# Mutating a minibinder against a Thermoprotei methyltransferase

The target is methylated-DNA--protein-cysteine methyltransferase from Thermoprotei.

Target sequence: MTLIVWDVEKNVVRKARREDLYEAIYMITQLIPLGRVTSYKNISEILGVNPRLIGQALKNNDKPIIIPCHRVIASNGYLKNYSRGGIVVKKKLLVLEGVIVKGEKVSRKYFIDLKKILS

Starting binder: MIKVYRELKKKLKEKGVKPNAVIPIPEELQKYTGRPIIVLDIKEEDIEKVKKIIDEVYKKLFQ

A model of the two together, with the target as the first chain:
């Protein structure tokens, strides 16, 4: 599997660069509805890239309300760090969206499989 | 962008190409390229077939 980019206006096809991967991660993250979550693993499986790259891209997100990186959590349901004030802020944002967080864990019922949206 | 994306997916299906992902990124969400792009995750052996499909979609929608 390989990632290619179609530059629609120029009608150019090229290999994806690191920046294109970041943009794809941000776009996929925007698909997570309010009140739902997904995992680093789910996004990693869609793009065929390491979950560590997903974490790096989300950490570099400079538009945290538009790109809801707080909705990306571990596949075991536990919250991970959030660059905008840590796990406390991440939990508060999820709770405001109607997600029940028990300690630092979110139940499977809030998880969405983004492959089903993208297929 | 929506029309381009839908036509691309339609043509990929008609030609039996099954990408792992097709991800449209409209200009409004761009940080780096500054133009609308579509990212495709495909088998390496399908690249040339996909290029032909893309050219067909482009000609249909922009000519």
């Amino acid at each position: 599997m390989t990632l290619i980019v179609w530059d629609v206006e120029k009608n150019v096809v090229r290999k994806a660069r690191r920046e294109d991967l970041y943009e794809a991660i941000y776009m996929i993250t925007q698909l997570i509805p309010l009140g739902r979550v997904t995992s680093y693993k789910n996004i990693s499986e869609i793009l065929g890239v390491n979950p560590r790259l997903i974490g790096q891209a989300l950490k570099n997100n400079d538009k945290p309300i538009i790109i809801p990186c707080h909705r990306v959590i571990a596949s075991n349901g536990y919250l991970k760090n959030y660059s905008r004030g840590g796990i406390v802020v991440k939990k508060k944002l999820l709770v405001l969206e109607g997600v029940i967080v028990k300690g630092e864990k979110v139940s499977r019922k809030y998880f969405i499989d983004l492959k089903k949206i993208l297929s | 962008m929506i029309k381009v994306y839908r036509e691309l997916k339609k043509k990929l299906k008609e030609k039996g190409v099954k990408p792992n992902a097709v991800i449209p990124i409209p200009e409004e969400l761009q940080k780096y390229t500054g133009r609308p792009i579509i990212v495709l995750d495909i088998k390496e052996e399908d690249i040339e077939k996909v290029k032909k499909i893309i050219d067909e979609v482009y000609k249909k929608l922009f000519q």

Every structure and outcome here is a computed prediction, and none is a laboratory measurement.

## Ile25Pro

Problem: How should the Ile25Pro variant rank against the starting design, which serves as the baseline?

Solution: About level in predicted binding, so the baseline stays. The binder's loop residue Ile25 rests against target Glu23, Ala24 and Met27, whereas proline only grazes Met27. Binder Pro26 gains contact with that methionine, which may offset the loss.

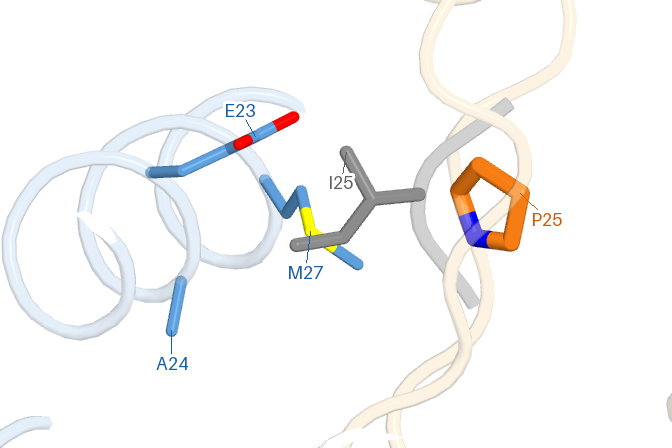
Ile25Pro beside target Glu23, Ala24 and Met27, with the old side chain gray, the new one orange and target residues blue. In every panel, a dashed line is a polar contact in that particular model; the text follows the consensus of the predictions, so the two can differ.

## Leu40Tyr

Problem: Is Leu40Tyr predicted to be a stronger binder, a weaker binder, or unchanged?

Solution: A much weaker binder in the prediction, and it is dropped. Leu40, in the binder's second strand, packs against target Ile4 and hydrogen-bonds to it backbone to backbone. With tyrosine, the binder cannot be placed reliably. The larger ring probably does not fit where the strands pair.

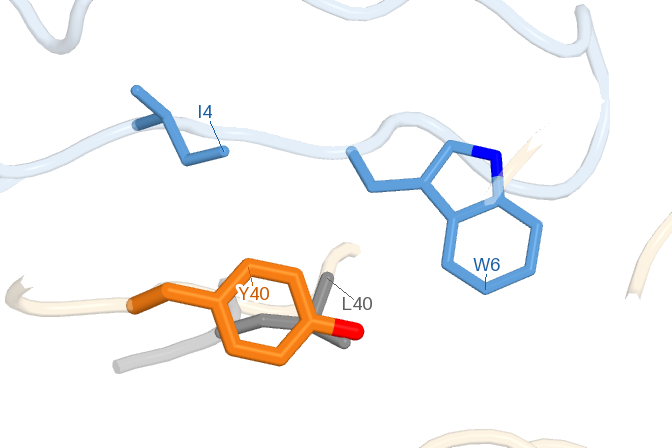
Leu40Tyr with target Ile4 and Trp6.

## Leu40Asp

Problem: True or false: Leu40Asp is expected to cost the binder some binding.

Solution: True; the predicted loss is large, and the baseline stays. Again no dependable complex emerges. Aspartate is small, so bulk cannot be the only concern here. It likely puts a poorly solvated charge where leucine offers target Ile4 a hydrophobic partner.

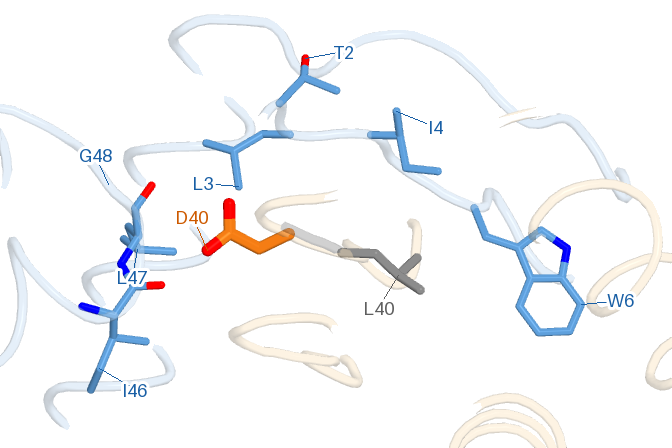
Leu40Asp laid onto the baseline's pose, among target Thr2, Leu3, Ile4, Trp6, Ile46 and Leu47.

## Ile54Arg

Problem: Where should Ile54Arg rank against the baseline?

Solution: Below it in predicted binding, so isoleucine stays. Ile54, in the binder's third helix, lies against target Trp6 and Val13. Arginine keeps those contacts and hydrogen-bonds to the backbone of target Asn11, but binder Tyr58 leaves target Trp6 and binder Phe62 leaves target Val8. A long, charged side chain seems to unsettle this hydrophobic patch.

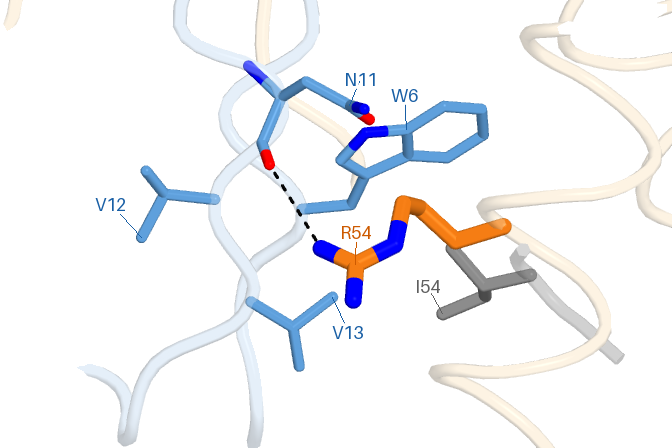
Ile54Arg with target Trp6, Asn11, Val12 and Val13.

## Ala21Met/Leu40Ser

Problem: Sort Ala21Met/Leu40Ser by predicted binding: stronger, weaker, or no change.

Solution: Far weaker as modelled, and neither mutation is kept. In the binder's first strand, Met21 retains alanine's contact with target Ile46 and reaches Leu118. Binder Ser40 loses the pairing with target Ile4 and meets Leu3, Ile46 and Leu47 as the binder shifts. Removing leucine is the likelier cause, given the earlier variants, though methionine may contribute.

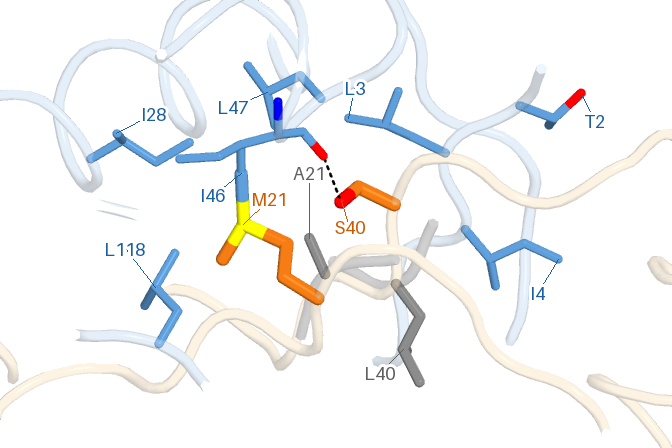
Ala21Met/Leu40Ser with target Leu3, Ile4, Ile46, Leu47 and Leu118.

## Arg35Ser/Val39Ile

Problem: True or false: Arg35Ser/Val39Ile lowers predicted binding.

Solution: False; predicted binding is about the same, and the baseline stays. Serine in the binder's loop gives up Arg35's salt bridge to target Asp7, but also removes a positive charge near target Lys10. In the second strand, binder Ile39 presses against target Asp20, which valine only brushes. These effects may cancel.

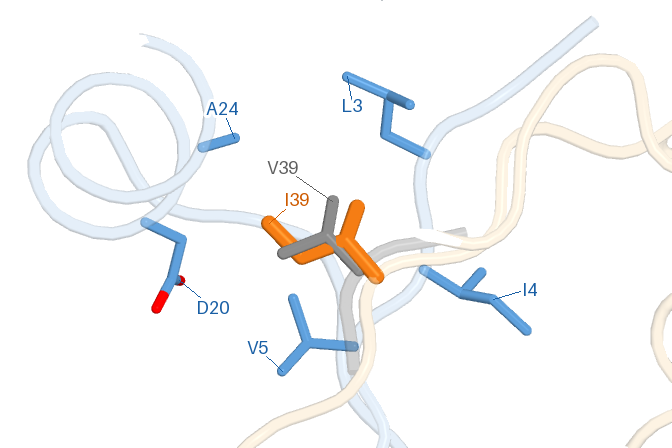
Val39Ile with target Leu3, Ile4, Val5, Asp20 and Ala24.

## Ile25Ala/Ile42Leu

Problem: How should Ile25Ala/Ile42Leu rank against the baseline?

Solution: Below it in predicted binding, so both are dropped. Binder Ala25 loses isoleucine's packing against target Glu23, Ala24 and Met27. In the second strand, binder Leu42 preserves the backbone bond to target Thr2 and the contact with Ile4. Proline at position 25 sheds similar packing without a penalty, so the contacts do not settle which mutation is responsible.

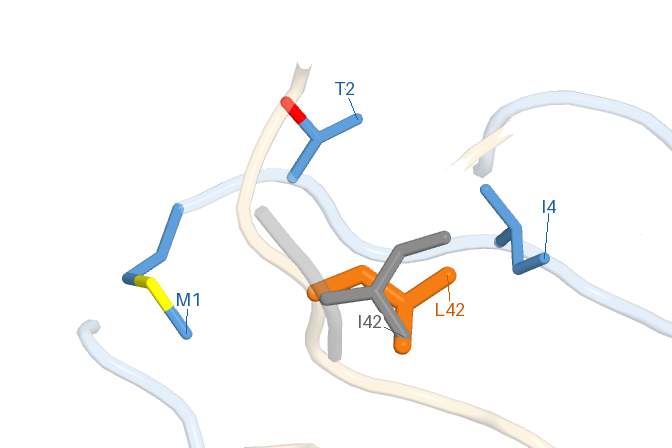
Ile42Leu with target Met1, Thr2 and Ile4.

## Val22Phe/Ile23Gly

Problem: Does Val22Phe/Ile23Gly model as a stronger binder, a weaker binder, or unchanged?

Solution: Much weaker in the prediction, with no reliable placement, and it is discarded. In the binder's first strand, Val22 hardly reaches target Leu118, while Ile23 sits on target Met27 and Ile28. Glycine removes that hydrophobic side chain and may loosen the strand, while phenylalanine may crowd its surroundings. Either could explain the result.

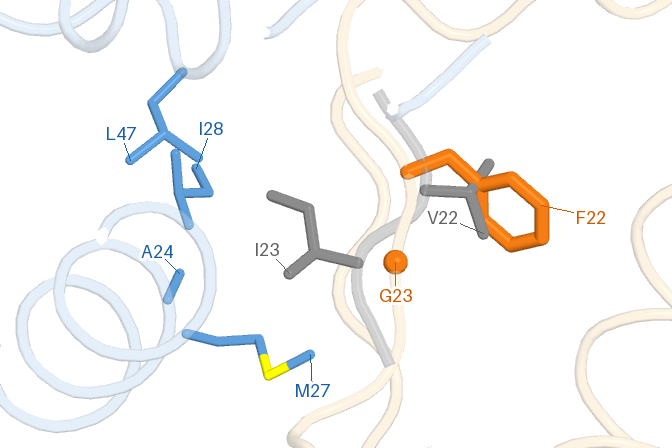
Val22Phe/Ile23Gly laid onto the baseline's pose, with target Ala24, Met27, Ile28 and Leu47.

## Ala21Ser/Leu29His

Problem: True or false: Ala21Ser/Leu29His is expected to sacrifice some binding.

Solution: False; it gains predicted binding and becomes the baseline. Binder Ser21 keeps alanine's contact with target Ile46 and adds a hydrogen bond to its backbone. In the second helix, binder His29 covers target Met27 as leucine does, and turns packing against Gln30 into a hydrogen bond. Binder Tyr5 also bonds to the backbone of target Leu118. Adding polar bonds while retaining packing plausibly helps, but neither mutation is tested alone.

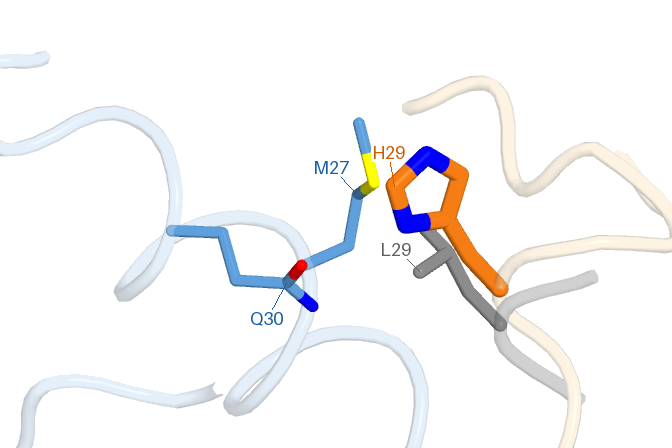
Leu29His with target Met27 and Gln30.

## Phe62Leu

Problem: Where should Phe62Leu rank against the baseline?

Solution: Roughly level in predicted binding, and it is not adopted. Phe62, at the end of the binder's third helix, leans on target Val8, while leucine only skims Trp6 and Val8. Binder Val4 loses its contact with target Val8 too, suggesting that this packing is dispensable.

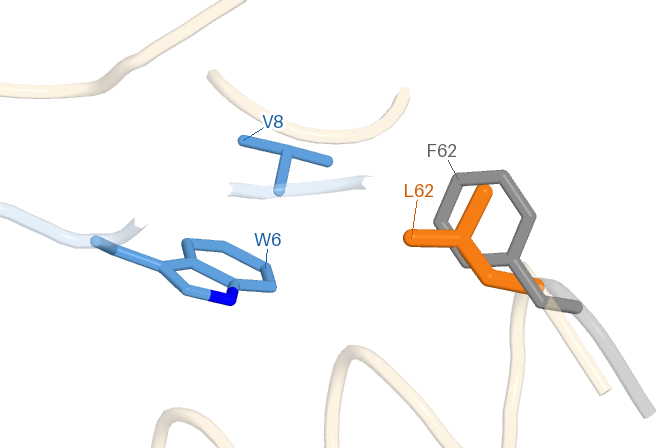
Phe62Leu with target Trp6 and Val8.

## Val4Phe

Problem: Sort Val4Phe by predicted binding: stronger, weaker, or no change.

Solution: Essentially no predicted change, so valine stays. Either side chain in the binder's first helix meets target Trp6 and Val8. With the ring present, binder Phe62 loses target Val8 and binder Tyr5 loses its bond to target Leu118, so the added bulk may merely trade contacts.

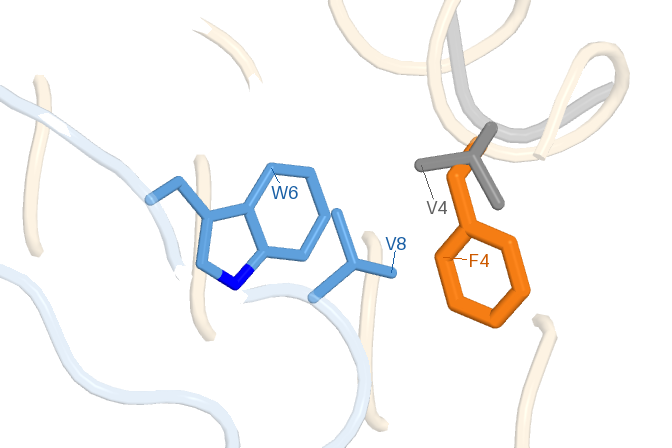
Val4Phe with target Trp6 and Val8.

## Pro36Lys

Problem: True or false: Pro36Lys costs the binder some predicted binding.

Solution: False; predicted binding improves, and this variant becomes the baseline. In the loop entering the binder's second strand, lysine keeps proline's backbone bond to target Val8 but loses its contact with Glu9. Binder Met1, Ile23 and Pro26 gain contacts with target Val8, Ile46 and Gln30, respectively, while binder Ile25 loses its packing. Lysine forms no salt bridge, so the benefit may come from freeing the backbone to settle differently.

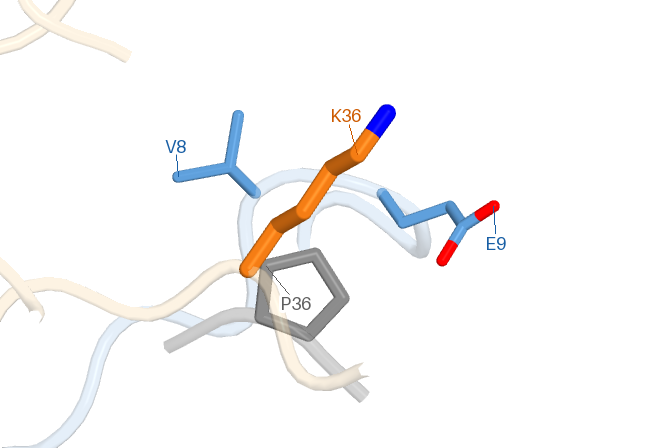
Pro36Lys with target Val8 and Glu9.

## Arg35Tyr/Leu40Trp

Problem: How should Arg35Tyr/Leu40Trp rank against the baseline?

Solution: Far below it in predicted binding, and it is rejected. Binder Arg35 now forms a salt bridge with target Glu23, which tyrosine exchanges for packing and a backbone bond with target Val8. Binder Trp40 abandons target Ile4 for Leu3, Leu47 and Val49. Disrupted strand pairing fits the other Leu40 variants, although tyrosine's share is unknown.

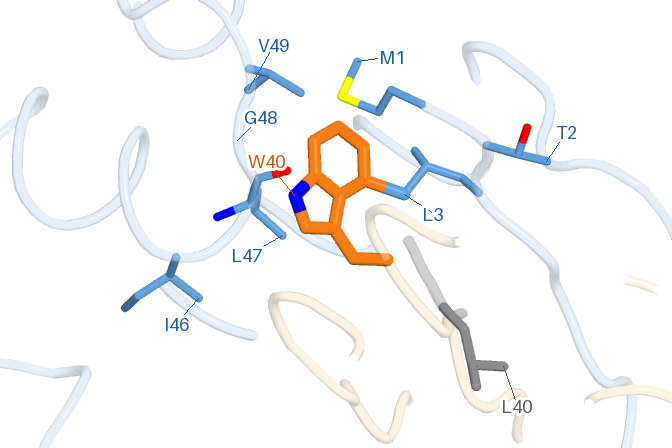
Leu40Trp, with the baseline laid onto the variant's pose, near target Leu3, Leu47 and Val49.

## Asn20Arg/Glu44Thr

Problem: Is Asn20Arg/Glu44Thr predicted to be a stronger binder, a weaker binder, or unchanged?

Solution: Weaker as modelled, so the baseline stays. Asn20, in the binder's first strand, hydrogen-bonds to the backbone of target Glu45 and Ile46; arginine keeps only the packing against target Met1. In the third helix, binder Thr44 replaces glutamate's packing against target Thr2 with hydrogen bonds to Met1 and Thr2. Losing asparagine's bonds may outweigh these gains, but the mutations are not separated.

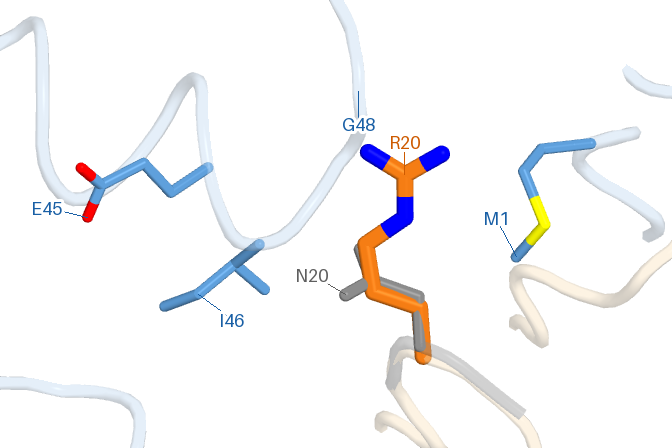
Asn20Arg with target Met1, Glu45, Ile46 and Gly48.

## Ser21Tyr/Tyr58Leu

Problem: True or false: Ser21Tyr/Tyr58Leu is expected to reduce binding.

Solution: True; predicted binding falls, and neither is kept. Binder Tyr21 touches target Ile46, Lys115 and Leu118 but lacks serine's hydrogen bond, and neighbouring Asn20 loses its bonds to the target backbone. In the third helix, binder Leu58 still meets target Trp6 and Asn11. Crowding at position 21 or a smaller surface at position 58 could be responsible.

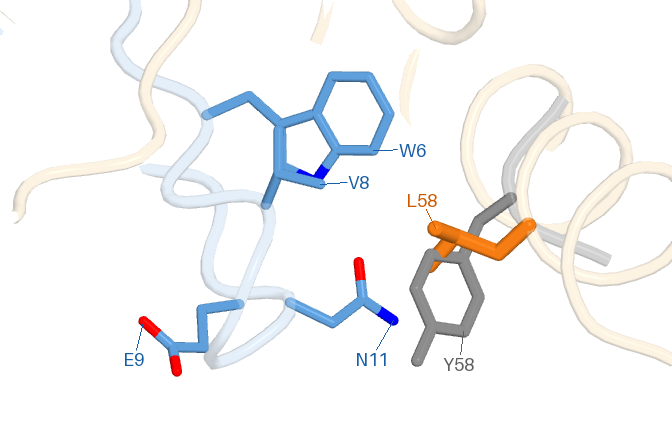
Tyr58Leu with target Trp6, Val8, Glu9 and Asn11.

## Ile47Val

Problem: Where should Ile47Val rank against the baseline?

Solution: About level in predicted binding, so isoleucine stays. Shortening this side chain in the binder's third helix leaves it scarcely touching target Thr2, with no other contacts altered. That packing appears to contribute little.

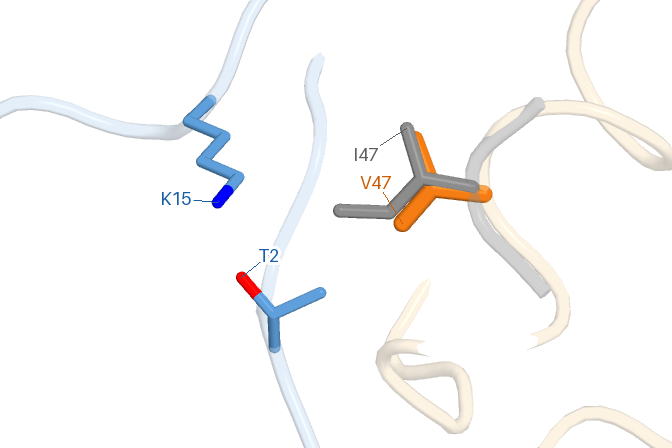
Ile47Val with target Thr2 and Lys15.

## Ile38Ser/Lys51Phe

Problem: Sort Ile38Ser/Lys51Phe by predicted binding: stronger, weaker, or no change.

Solution: Far weaker in the prediction, and it is dropped. In the second strand, binder Ser38 keeps the backbone bond and contact with target Trp6, but offers its ring much less hydrophobic surface. In the third helix, binder Phe51 adds target Ile4 and Arg14 to lysine's contact with Val13. The contacts alone do not explain so large a loss; poorer burial of target Trp6 is plausible, but phenylalanine may share the blame.

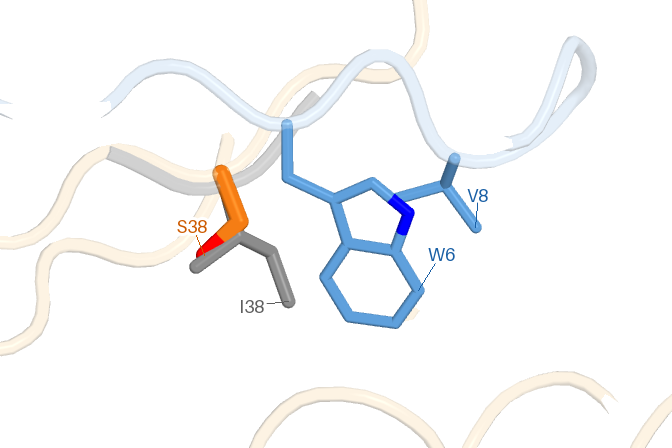
Ile38Ser with target Trp6 and Val8.

## What the target wants from a binder

The best design carries Ala21Ser/Leu29His/Pro36Lys and ranks far above the start in predicted binding.

Final sequence: MIKVYRELKKKLKEKGVKPNSVIPIPEEHQKYTGRKIIVLDIKEEDIEKVKKIIDEVYKKLFQ

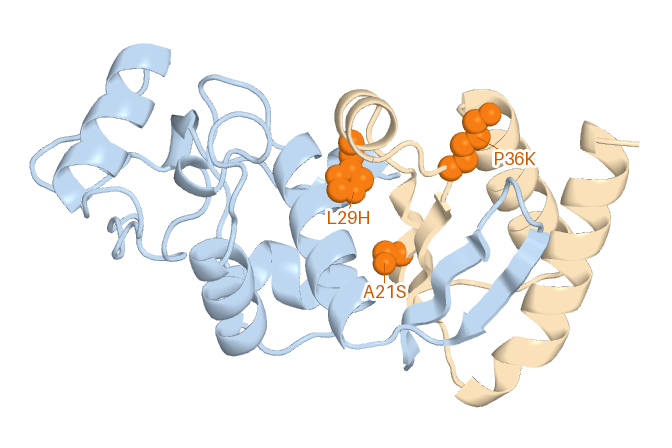
The final complex, with the target pale blue, the binder pale orange and the Ala21Ser/Leu29His/Pro36Lys side chains as orange spheres.

The predictions favor a binder that extends the target's sheet, with binder Lys36, Ile38, Leu40 and Ile42 bonding backbone to backbone with target Val8, Trp6, Ile4 and Thr2, respectively. Leucine looks especially important at position 40, since every variant replacing it fares far worse. Around target Trp6, the predictions favor keeping the hydrophobic surfaces of binder Ile38, Ile54 and Tyr58.

Against the target's helices, they favor hydrophobic Ile23 in the binder, compact hydrogen-bonding side chains at binder positions 20 and 21, and histidine at 29, though this evidence comes from paired mutations. Lysine is preferred to proline at 36, while positions 4, 47 and 62 tolerate the hydrophobic swaps tried.

In the binder, the predictions argue against charge at 40 or 54 and aromatic bulk at 40. Less certainly, they argue against stripping the hydrophobic side chains at 23 and 38, or placing large residues at 20 and 21 that forfeit hydrogen bonds to the target's backbone.